The target is a DUF4124 domain-containing protein from Methylophaga.

Target sequence: MIRKLPLLIFCSIFSLSVSAGQLYRFPDENGVMTLSTTLPSAASQKGYDIIDAETMRLIERVPAALTEQELLEQAAKQKVEEEARIQAEEQAKQAEEARQAQQSYDKTLLITYRSEADLIRARDSDIAYRQEQIAMHQQKLPELKQYLYELQNEAAQRELSGAKVTANMQKRLDAAKEEIQVRQQAITELKAEITELQSKYQHDLERLNYLLKRKQ

Starting minibinder: GVRVRYFELNDDEIDNRIRFFESRRPPRLRRFRFRFDDRRALALEIDRGGQRRQFVFLPNGVRVYDF

Structure prediction before any mutation:
Amino acid sequence: MIRKLPLLIFCSIFSLSVSAGQLYRFPDENGVMTLSTTLPSAASQKGYDIIDAETMRLIERVPAALTEQELLEQAAKQKVEEEARIQAEEQAKQAEEARQAQQSYDKTLLITYRSEADLIRARDSDIAYRQEQIAMHQQKLPELKQYLYELQNEAAQRELSGAKVTANMQKRLDAAKEEIQVRQQAITELKAEITELQSKYQHDLERLNYLLKRKQ
Amino acid sequence: GVRVRYFELNDDEIDNRIRFFESRRPPRLRRFRFRFDDRRALALEIDRGGQRRQFVFLPNGVRVYDF
């Protein structure tokens, strides 16, 4: 309990400690540097020095208390610093995710392809397959277009002679139009797939080449 | 002869590998499941006209068969 003695002993110690061995150095009302054993309230807010009374050396320089404007500036600076820290953390997280994605992609390439030649063969095979399908559609389209043209002329001749286009003829017209449209769309899609594959395989090849050369 | 390679993969790496093949849309990609040593396995088979390759996904890795 003695070490936790009440405020009375603390107040006594404080008074003796402040009086013994230390001086306060501060400018007075007129800007004149003053040494005193006591510290006026106004000087405590504006900054002061603590001096060793025996050696006259600076023990501590106590800065002025922050003004309300200085507190606001400090808070704004802290907010900017916190925002910068959050941004840096997000960038670091994104960089780590990108690094892991790159490692996974690299591993996938090395598992998938035994060599650059293996990759090239896969690329060429996948593209050639689609080129063959395009060629089949391209070969069939002129025949279908001629057939449709002939059906359209036959239907027109029947109407001009006062006859009706038959249900069977209308069905054939509709089927030919649909098949032409389907084949044209397939060609467009197959060409887009080839372009996409060429781009993806080119990226794969460049990366695989880099990975294989890095090991030697 | 059949060449066999083995690679250790975790679950995320297996999923990334399946997505890699889906993005390339190889012709004759087949996906099937079977039992291997009393364990479930998923396989992807790619057949490129006389070159067949199977990727057999096991709990901790992949075996690659080149036919």
């Amino acid at each position: 309990m003695i070490r936790k003695l009440p405020l009375l002993i603390f107040c006594s110690i404080f008074s003796l400690s402040v009086s013994a061995g230390q001086l306060y150095r501060f400018p007075d009302e007129n800007g004149v540097m003053t040494l005193s054993t006591t510290l006026p309230s106004a000087a405590s807010q504006k900054g002061y020095d603590i001096i060793d009374a025996e050696t006259m050396r600076l023990i501590e320089r106590v800065p002025a208390a922050l003004t309300e404007q200085e507190l606001l500036e400090q808070a704004a600076k802290q907010k900017v610093e916190e925002e910068a820290r959050i941004q840096a953390e997000e960038q670091a997280k994104q960089a780590e995710e990108a690094r892991q994605a790159q490692q996974s992609y690299d591993k996938t390439l090395l598992i998938t392809y035994r060599s650059e030649a293996d990759l090239i063969r896969a690329r060429d095979s996948d593209i050639a397959y689609r080129q063959e399908q395009i060629a089949m559609h391209q070969q069939k389209l002129p025949e279908l277009k001629q057939y449709l043209y002939e059906l359209q002329n036959e239907a027109a001749q029947r109407e001009l002679s006062g006859a009706k286009v038959t249900a069977n003829m209308q069905k054939r017209l509709d089927a030919a139009k649909e098949e032409i449209q389907v084949r044209q769309q397939a060609i467009t899609e197959l060409k887009a797939e080839i372009t996409e594959l060429q781009s993806k395989y080119q990226h794969d090849l460049e990366r695989l080449n880099y990975l294989l050369k890095r090991k030697q | 002869g059949v060449r066999v390679r083995y690679f250790e993969l975790n679950d995320d790496e297996i999923d990334n590998r399946i997505r890699f093949f889906e993005s390339r849309r190889p012709p004759r990609l087949r996906r099937f499941r079977f039992r291997f040593d009393d364990r479930r396995a998923l396989a992807l088979e790619i057949d490129r006209g006389g070159q067949r390759r199977q990727f057999v996904f096991l709990p901790n890795g992949v075996r690659v068969y080149d036919f």

Every structure and binding effect described here is a computed prediction rather than a measurement.

## Design 1

N16F + S23R: good idea or bad idea for binding?

Prediction: Bad idea; binding drops sharply.

Both positions lie on the binder's first helix, where N16 hydrogen-bonds to target S104 and the S23 backbone to target K200. Phenylalanine cannot replace asparagine's bond, and both newcomers are bulkier. The variant has no reliable placement on the target, so the starting design remains the incumbent.

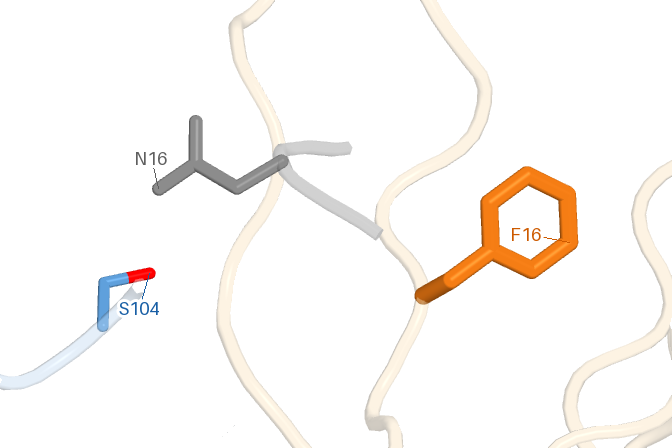
N16F overlaid on the earlier pose near S104, with the old side chain gray, the new one orange and the target blue. Dashes in these pictures mark polar contacts in a single prediction; a bond that most other predictions lack is treated as absent in the text.

## Design 2

Would E13Q + R17T disrupt binding?

Prediction: No, it greatly enhances binding.

On the same helix, Q13 gives up a salt bridge with target K107. Position 17 trades arginine's contact with target I111 for threonine's packing and hydrogen bond with T108. Binder F55 and V62 now reach I111, and F20 reaches T112, suggesting that the shorter side chain allows a closer fit. Both substitutions enter the incumbent.

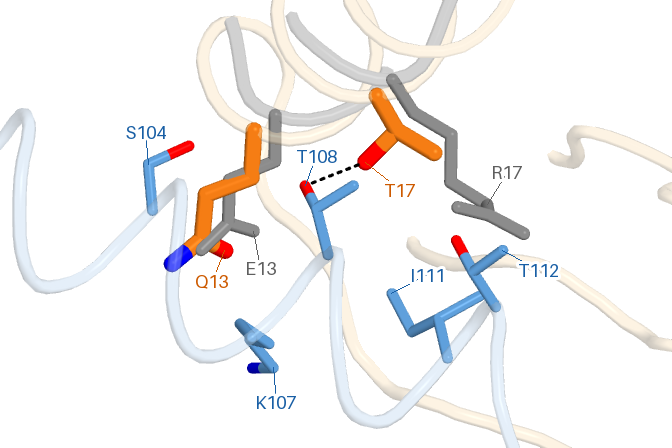
R17T and E13Q with target S104, K107, T108, I111 and T112.

## Design 3

Is D12R + N16F + R48F an improvement on the incumbent?

Prediction: No, a long step backward.

Binder D12 has no lasting contact to lose. But N16 bonds to target S104, and R48, on the third strand, packs against target A122 and S125, salt-bridges to D126 and hydrogen-bonds to Y201. Phenylalanines cannot supply those polar links, and no dependable complex emerges.

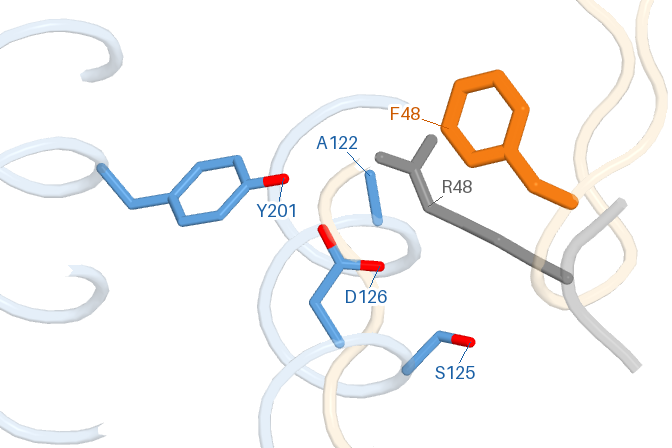
R48F overlaid on the earlier pose near target A122, S125, D126 and Y201.

## Design 4

Does E8R + P27G + R48F make a weaker binder?

Prediction: Yes, weaker.

Binder position 8 keeps its bond to target K107, which runs through the binder's backbone. Glycine at loop position 27 loses proline's packing on target Y129, and F48 exchanges arginine's polar links for packing on T112 and Y113. Binder R25 and R28 pick up target D126, apparently without making up the difference.

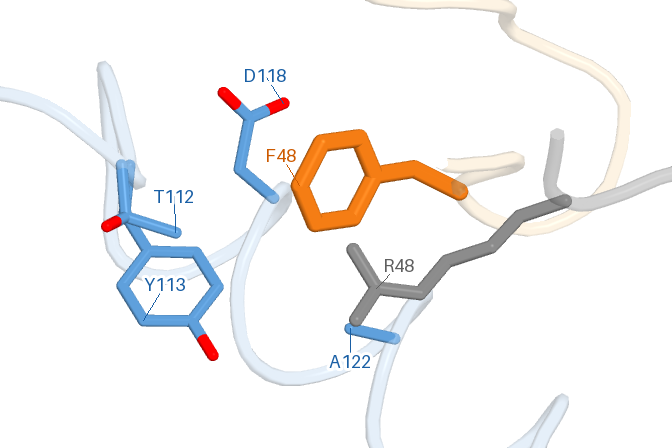
R48F near target T112, Y113, D118 and A122, with the old binder overlaid on the new pose.

## Design 5

Is Q13E + N16F enhancing, neutral or detrimental for affinity?

Prediction: Strongly detrimental.

The model again cannot settle on a complex. Glutamate at binder position 13 docked in the starting design, so suspicion falls on F16, whose ring may not fit beside target S104.

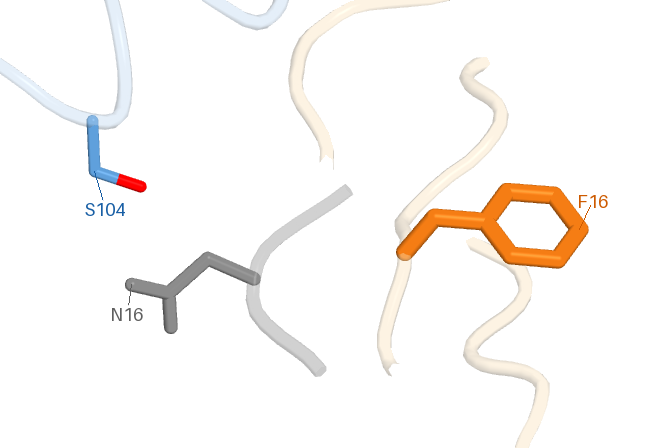
N16F overlaid on the earlier pose beside target S104.

## Design 6

Q13E + T17L + R48F: good idea or bad idea?

Prediction: Neither, really. Binding holds steady.

Binder E13 regains the salt bridge to target K107. L17 loses the hydrogen bond to target T108 but packs on T108 and I111. F48 lies against target T112 and A122, while binder Q51 finds a bond to R121. Gains and losses may cancel, and the incumbent stays.

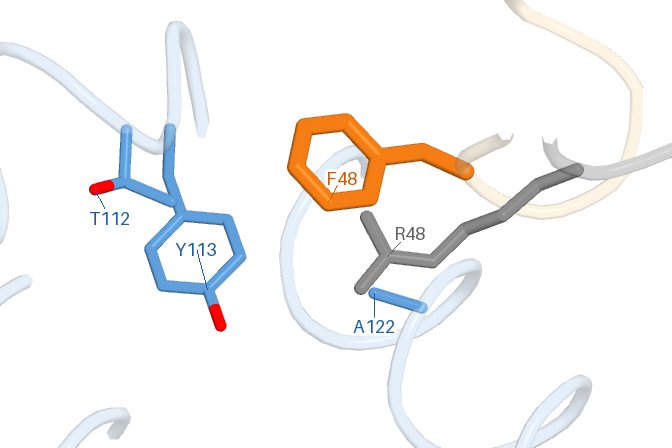
R48F near target T112, Y113 and A122, with the old binder overlaid on the new pose.

## Design 7

Would Q13M + F20Y + R24Y disrupt binding?

Prediction: Yes, severely.

Locally, these helix substitutions look productive. M13 packs on target K107 and I111, Y20 hydrogen-bonds to Y113 and D204, and Y24 packs among L197, K200 and Y201. However, position 24's salt bridge with target D204 becomes a hydrogen bond, the binder shifts, and its E8 and L9 lose their contacts. Accommodating the tyrosines may pull that end away.

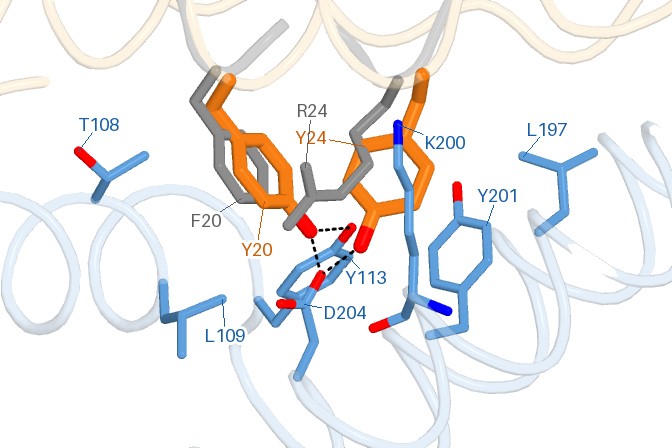
F20Y and R24Y with target T108, L109, Y113, L197, K200, Y201 and D204.

## Design 8

Does R3Y + R5D + R24W improve on the incumbent?

Prediction: No, it falls far behind.

Binder R3 and R5, on the first strand, sit near target R114, and R24 near K200, so replacing them should relieve repulsion. Yet all three pack against those neighbors, R5 bonds to the target's I111 backbone, and R24 pairs with D204. The variant finds no convincing pose, perhaps because those contacts outweigh the repulsion.

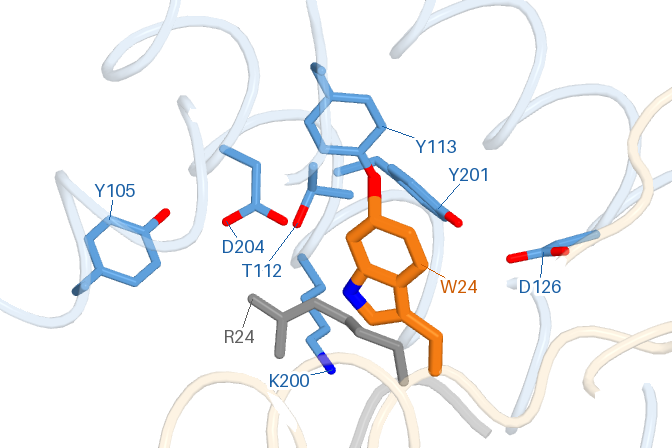
R24W with surrounding target residues, including Y113, K200, Y201 and D204.

## Design 9

Does T17L + R48F weaken binding?

Prediction: No, binding is about the same.

Binder L17 packs on target T108 and I111, and F48 on T112, Y113 and A122. Hydrophobic contact seems to offset the lost polar links here, even without E13. Neither substitution is kept.

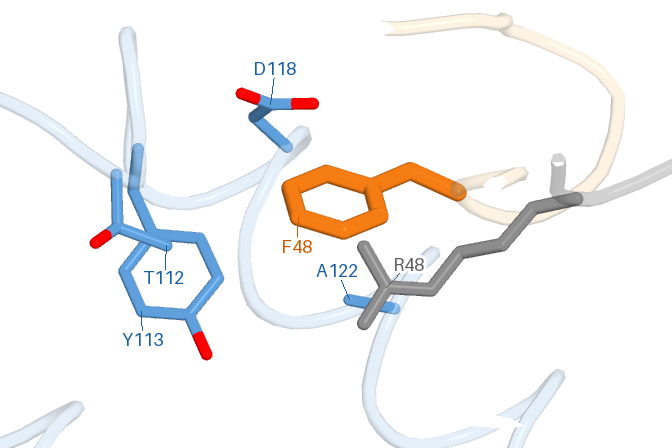
R48F near target T112, Y113, D118 and A122, with the old binder overlaid on the new pose.

## Design 10

How does N16D + T17L + R48F affect affinity?

Prediction: The effect is roughly neutral.

Binder L17 packs as before, while F48 rests only on target A122. The informative addition is D16, which matches asparagine in size and preserves the hydrogen bond to target S104. This position appears to tolerate a charge on a small polar side chain. The incumbent stands.

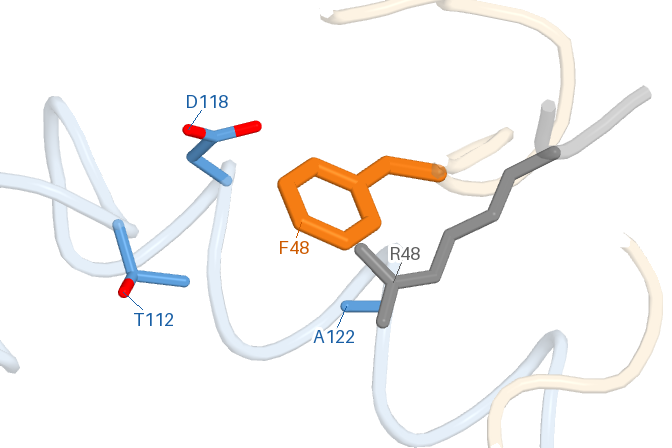
R48F near target T112, D118 and A122, with the old binder overlaid on the new pose.

## Design 11

N16F + R48F: good or bad for binding?

Prediction: Bad; binding plunges.

The binder gives up its side-chain bonds to target S104, D126 and Y201, and cannot be placed with confidence. F48 docks in designs that keep position 16 small and polar, making F16 the likelier cause.

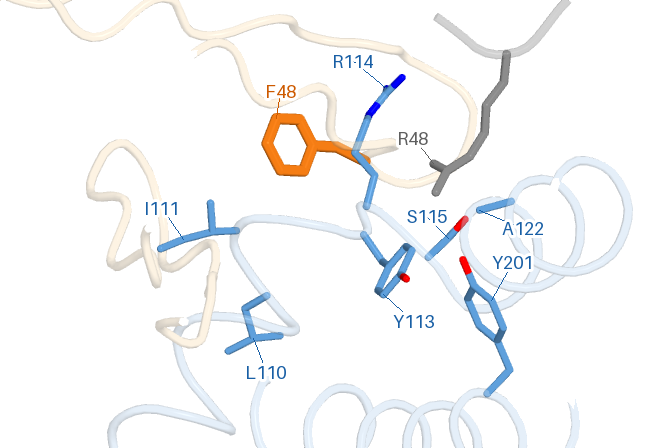
R48F overlaid on the earlier pose near target residues including Y113, R114, A122 and Y201.

## Design 12

Would D12R + Q13E + L44F disrupt binding?

Prediction: No, it enhances binding.

Near the start of the binder's helix, R12 reaches target Q100 with a hydrogen bond that the shorter aspartate did not make. E13 packs on target S104 and K107 and restores the K107 salt bridge. Position 44, on the third strand, has no persistent target contact before or after, so contacts cannot explain any contribution from it. All three enter the incumbent together.

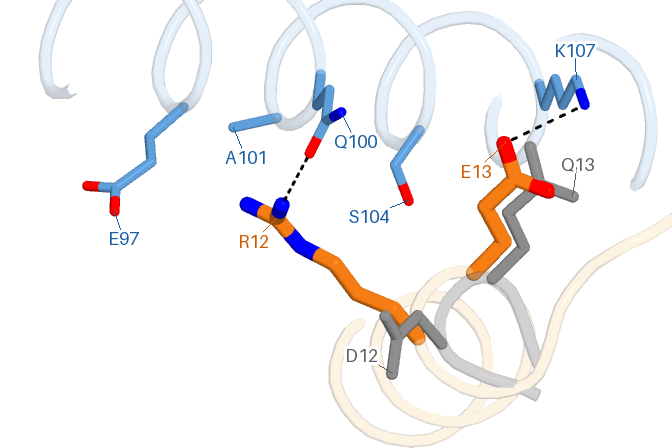
Q13E and D12R with target E97, Q100, A101, S104 and K107.

## Design 13

Is F20Q + F21L an improvement?

Prediction: No, a major setback.

Binder F20 nestles among target T108, L109, T112, Y113 and D204, whereas glutamine keeps only T108. Next door, L21 merely grazes the T112 that F21 packed against, and binder R48 loses its bond to target Y201. The helix probably needs aromatic bulk to fill this patch.

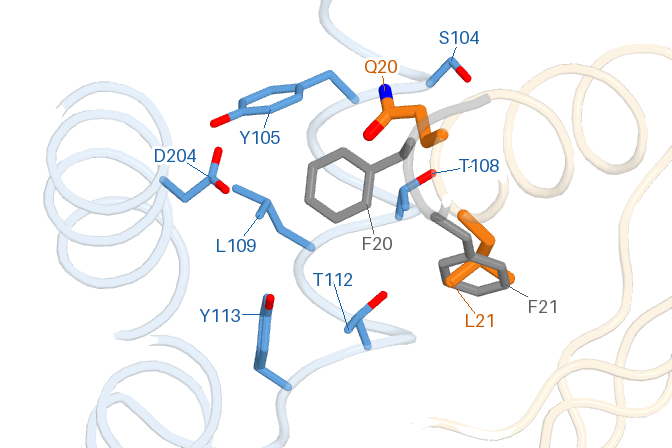
F20Q and F21L with target residues including T108, L109, T112, Y113 and D204.

## Design 14

Does E13Q + R48M + F55T make a weaker binder?

Prediction: Yes, much weaker.

Binder Q13 drops the K107 salt bridge, and M48 packs on target R121 and A122 without bonding to D126 or Y201. On the fourth strand, T55 no longer covers target I111 and T112. Binder F7, R12 and R25 also lose contacts. Earlier designs tolerate Q13 or the loss of R48, which casts suspicion on T55 without isolating it.

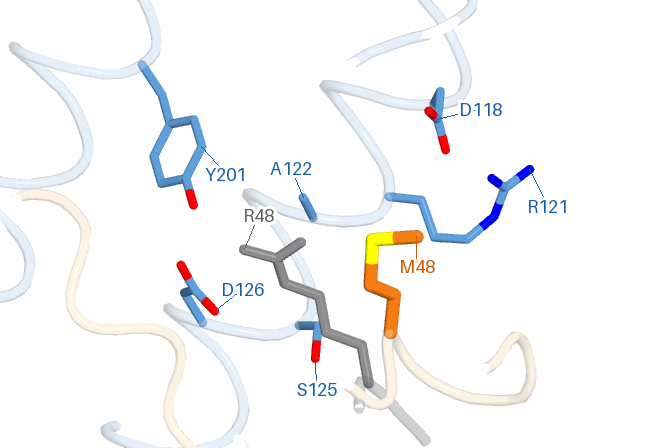
R48M with target D118, R121, A122, S125, D126 and Y201.

## Design 15

On the current incumbent, is N16F + R48F enhancing, neutral or detrimental?

Prediction: Highly detrimental.

Even with binder R12 and E13 present, no trustworthy pose appears. Their contacts seemingly cannot compensate for a ring beside target S104 and the loss of arginine's links to D126 and Y201.

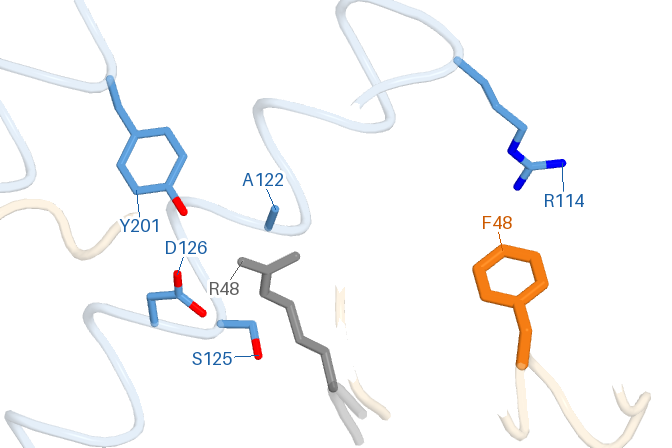
R48F overlaid on the earlier pose near target R114, A122, S125, D126 and Y201.

## Design 16

T17L + R48F on the current incumbent: good idea or bad idea?

Prediction: Bad idea; binding drops.

L17 again packs on target T108 and I111, while F48 meets Y113, D118 and A122. This time binder R5 and F7 lose target L110, and L9 loses K107. A pair that was neutral earlier now carries a cost, possibly by unseating the first strand.

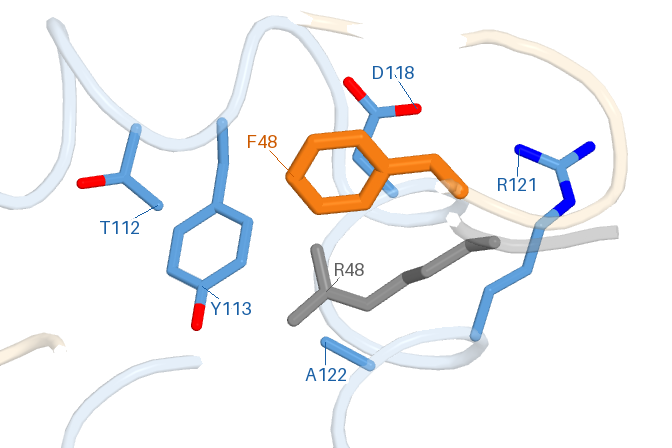
R48F near target T112, Y113, D118, R121 and A122, with the old binder overlaid on the new pose.

## Design 17

Would E8W + L9W + E13H disrupt binding?

Prediction: Yes, badly.

Binder W8 only brushes target K107, as glutamate did, and W9 in the adjoining loop keeps leucine's partners, K107 and I111. H13 retains packing but loses the salt bridge. Since Q13 did well without that bridge, the contacts do not explain so large a drop.

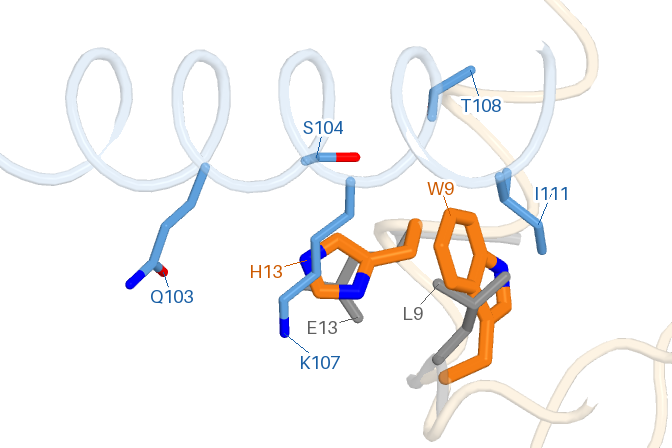
E13H and L9W with target Q103, S104, K107, T108 and I111.

## The final design

Design 12 is the best overall, with a confidently modelled interface and far better predicted binding than the start. Its net substitutions are D12R + R17T + L44F. Because position 13 returns to glutamate, R17T is the likelier source of the early gain.

Final sequence: GVRVRYFELNDREIDNTIRFFESRRPPRLRRFRFRFDDRRALAFEIDRGGQRRQFVFLPNGVRVYDF

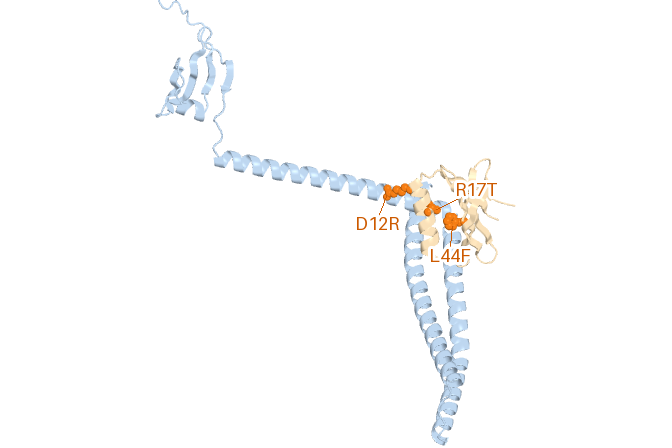
The final complex, with the target pale blue, the binder pale orange and side chains that differ from the start as orange spheres.

## What this target wants

The predictions favor hydrophobic cover over the target's T108 to Y113 stretch. Binder F20, F21 and F55 supply aromatic bulk there, supported by F7, L9 and V62.

Along the binder's helix, they favor arginine at 12 reaching target Q100, glutamate at 13 facing K107 (glutamine is tolerated), a small hydrogen-bonding residue at 16 for S104, and threonine at 17 for T108. Binder R24, R25, R48 and R53 pair with target D204, E193, D126 and D118, respectively, although R48 is replaceable in some backgrounds.

Above all, they argue against phenylalanine at binder position 16. Designs that shrink the aromatic side chains, put larger rings at 8 and 9 or at 24, or strip the first strand's arginines also have much weaker predicted binding. Each involves several substitutions at once, so these warnings apply most firmly to the combinations.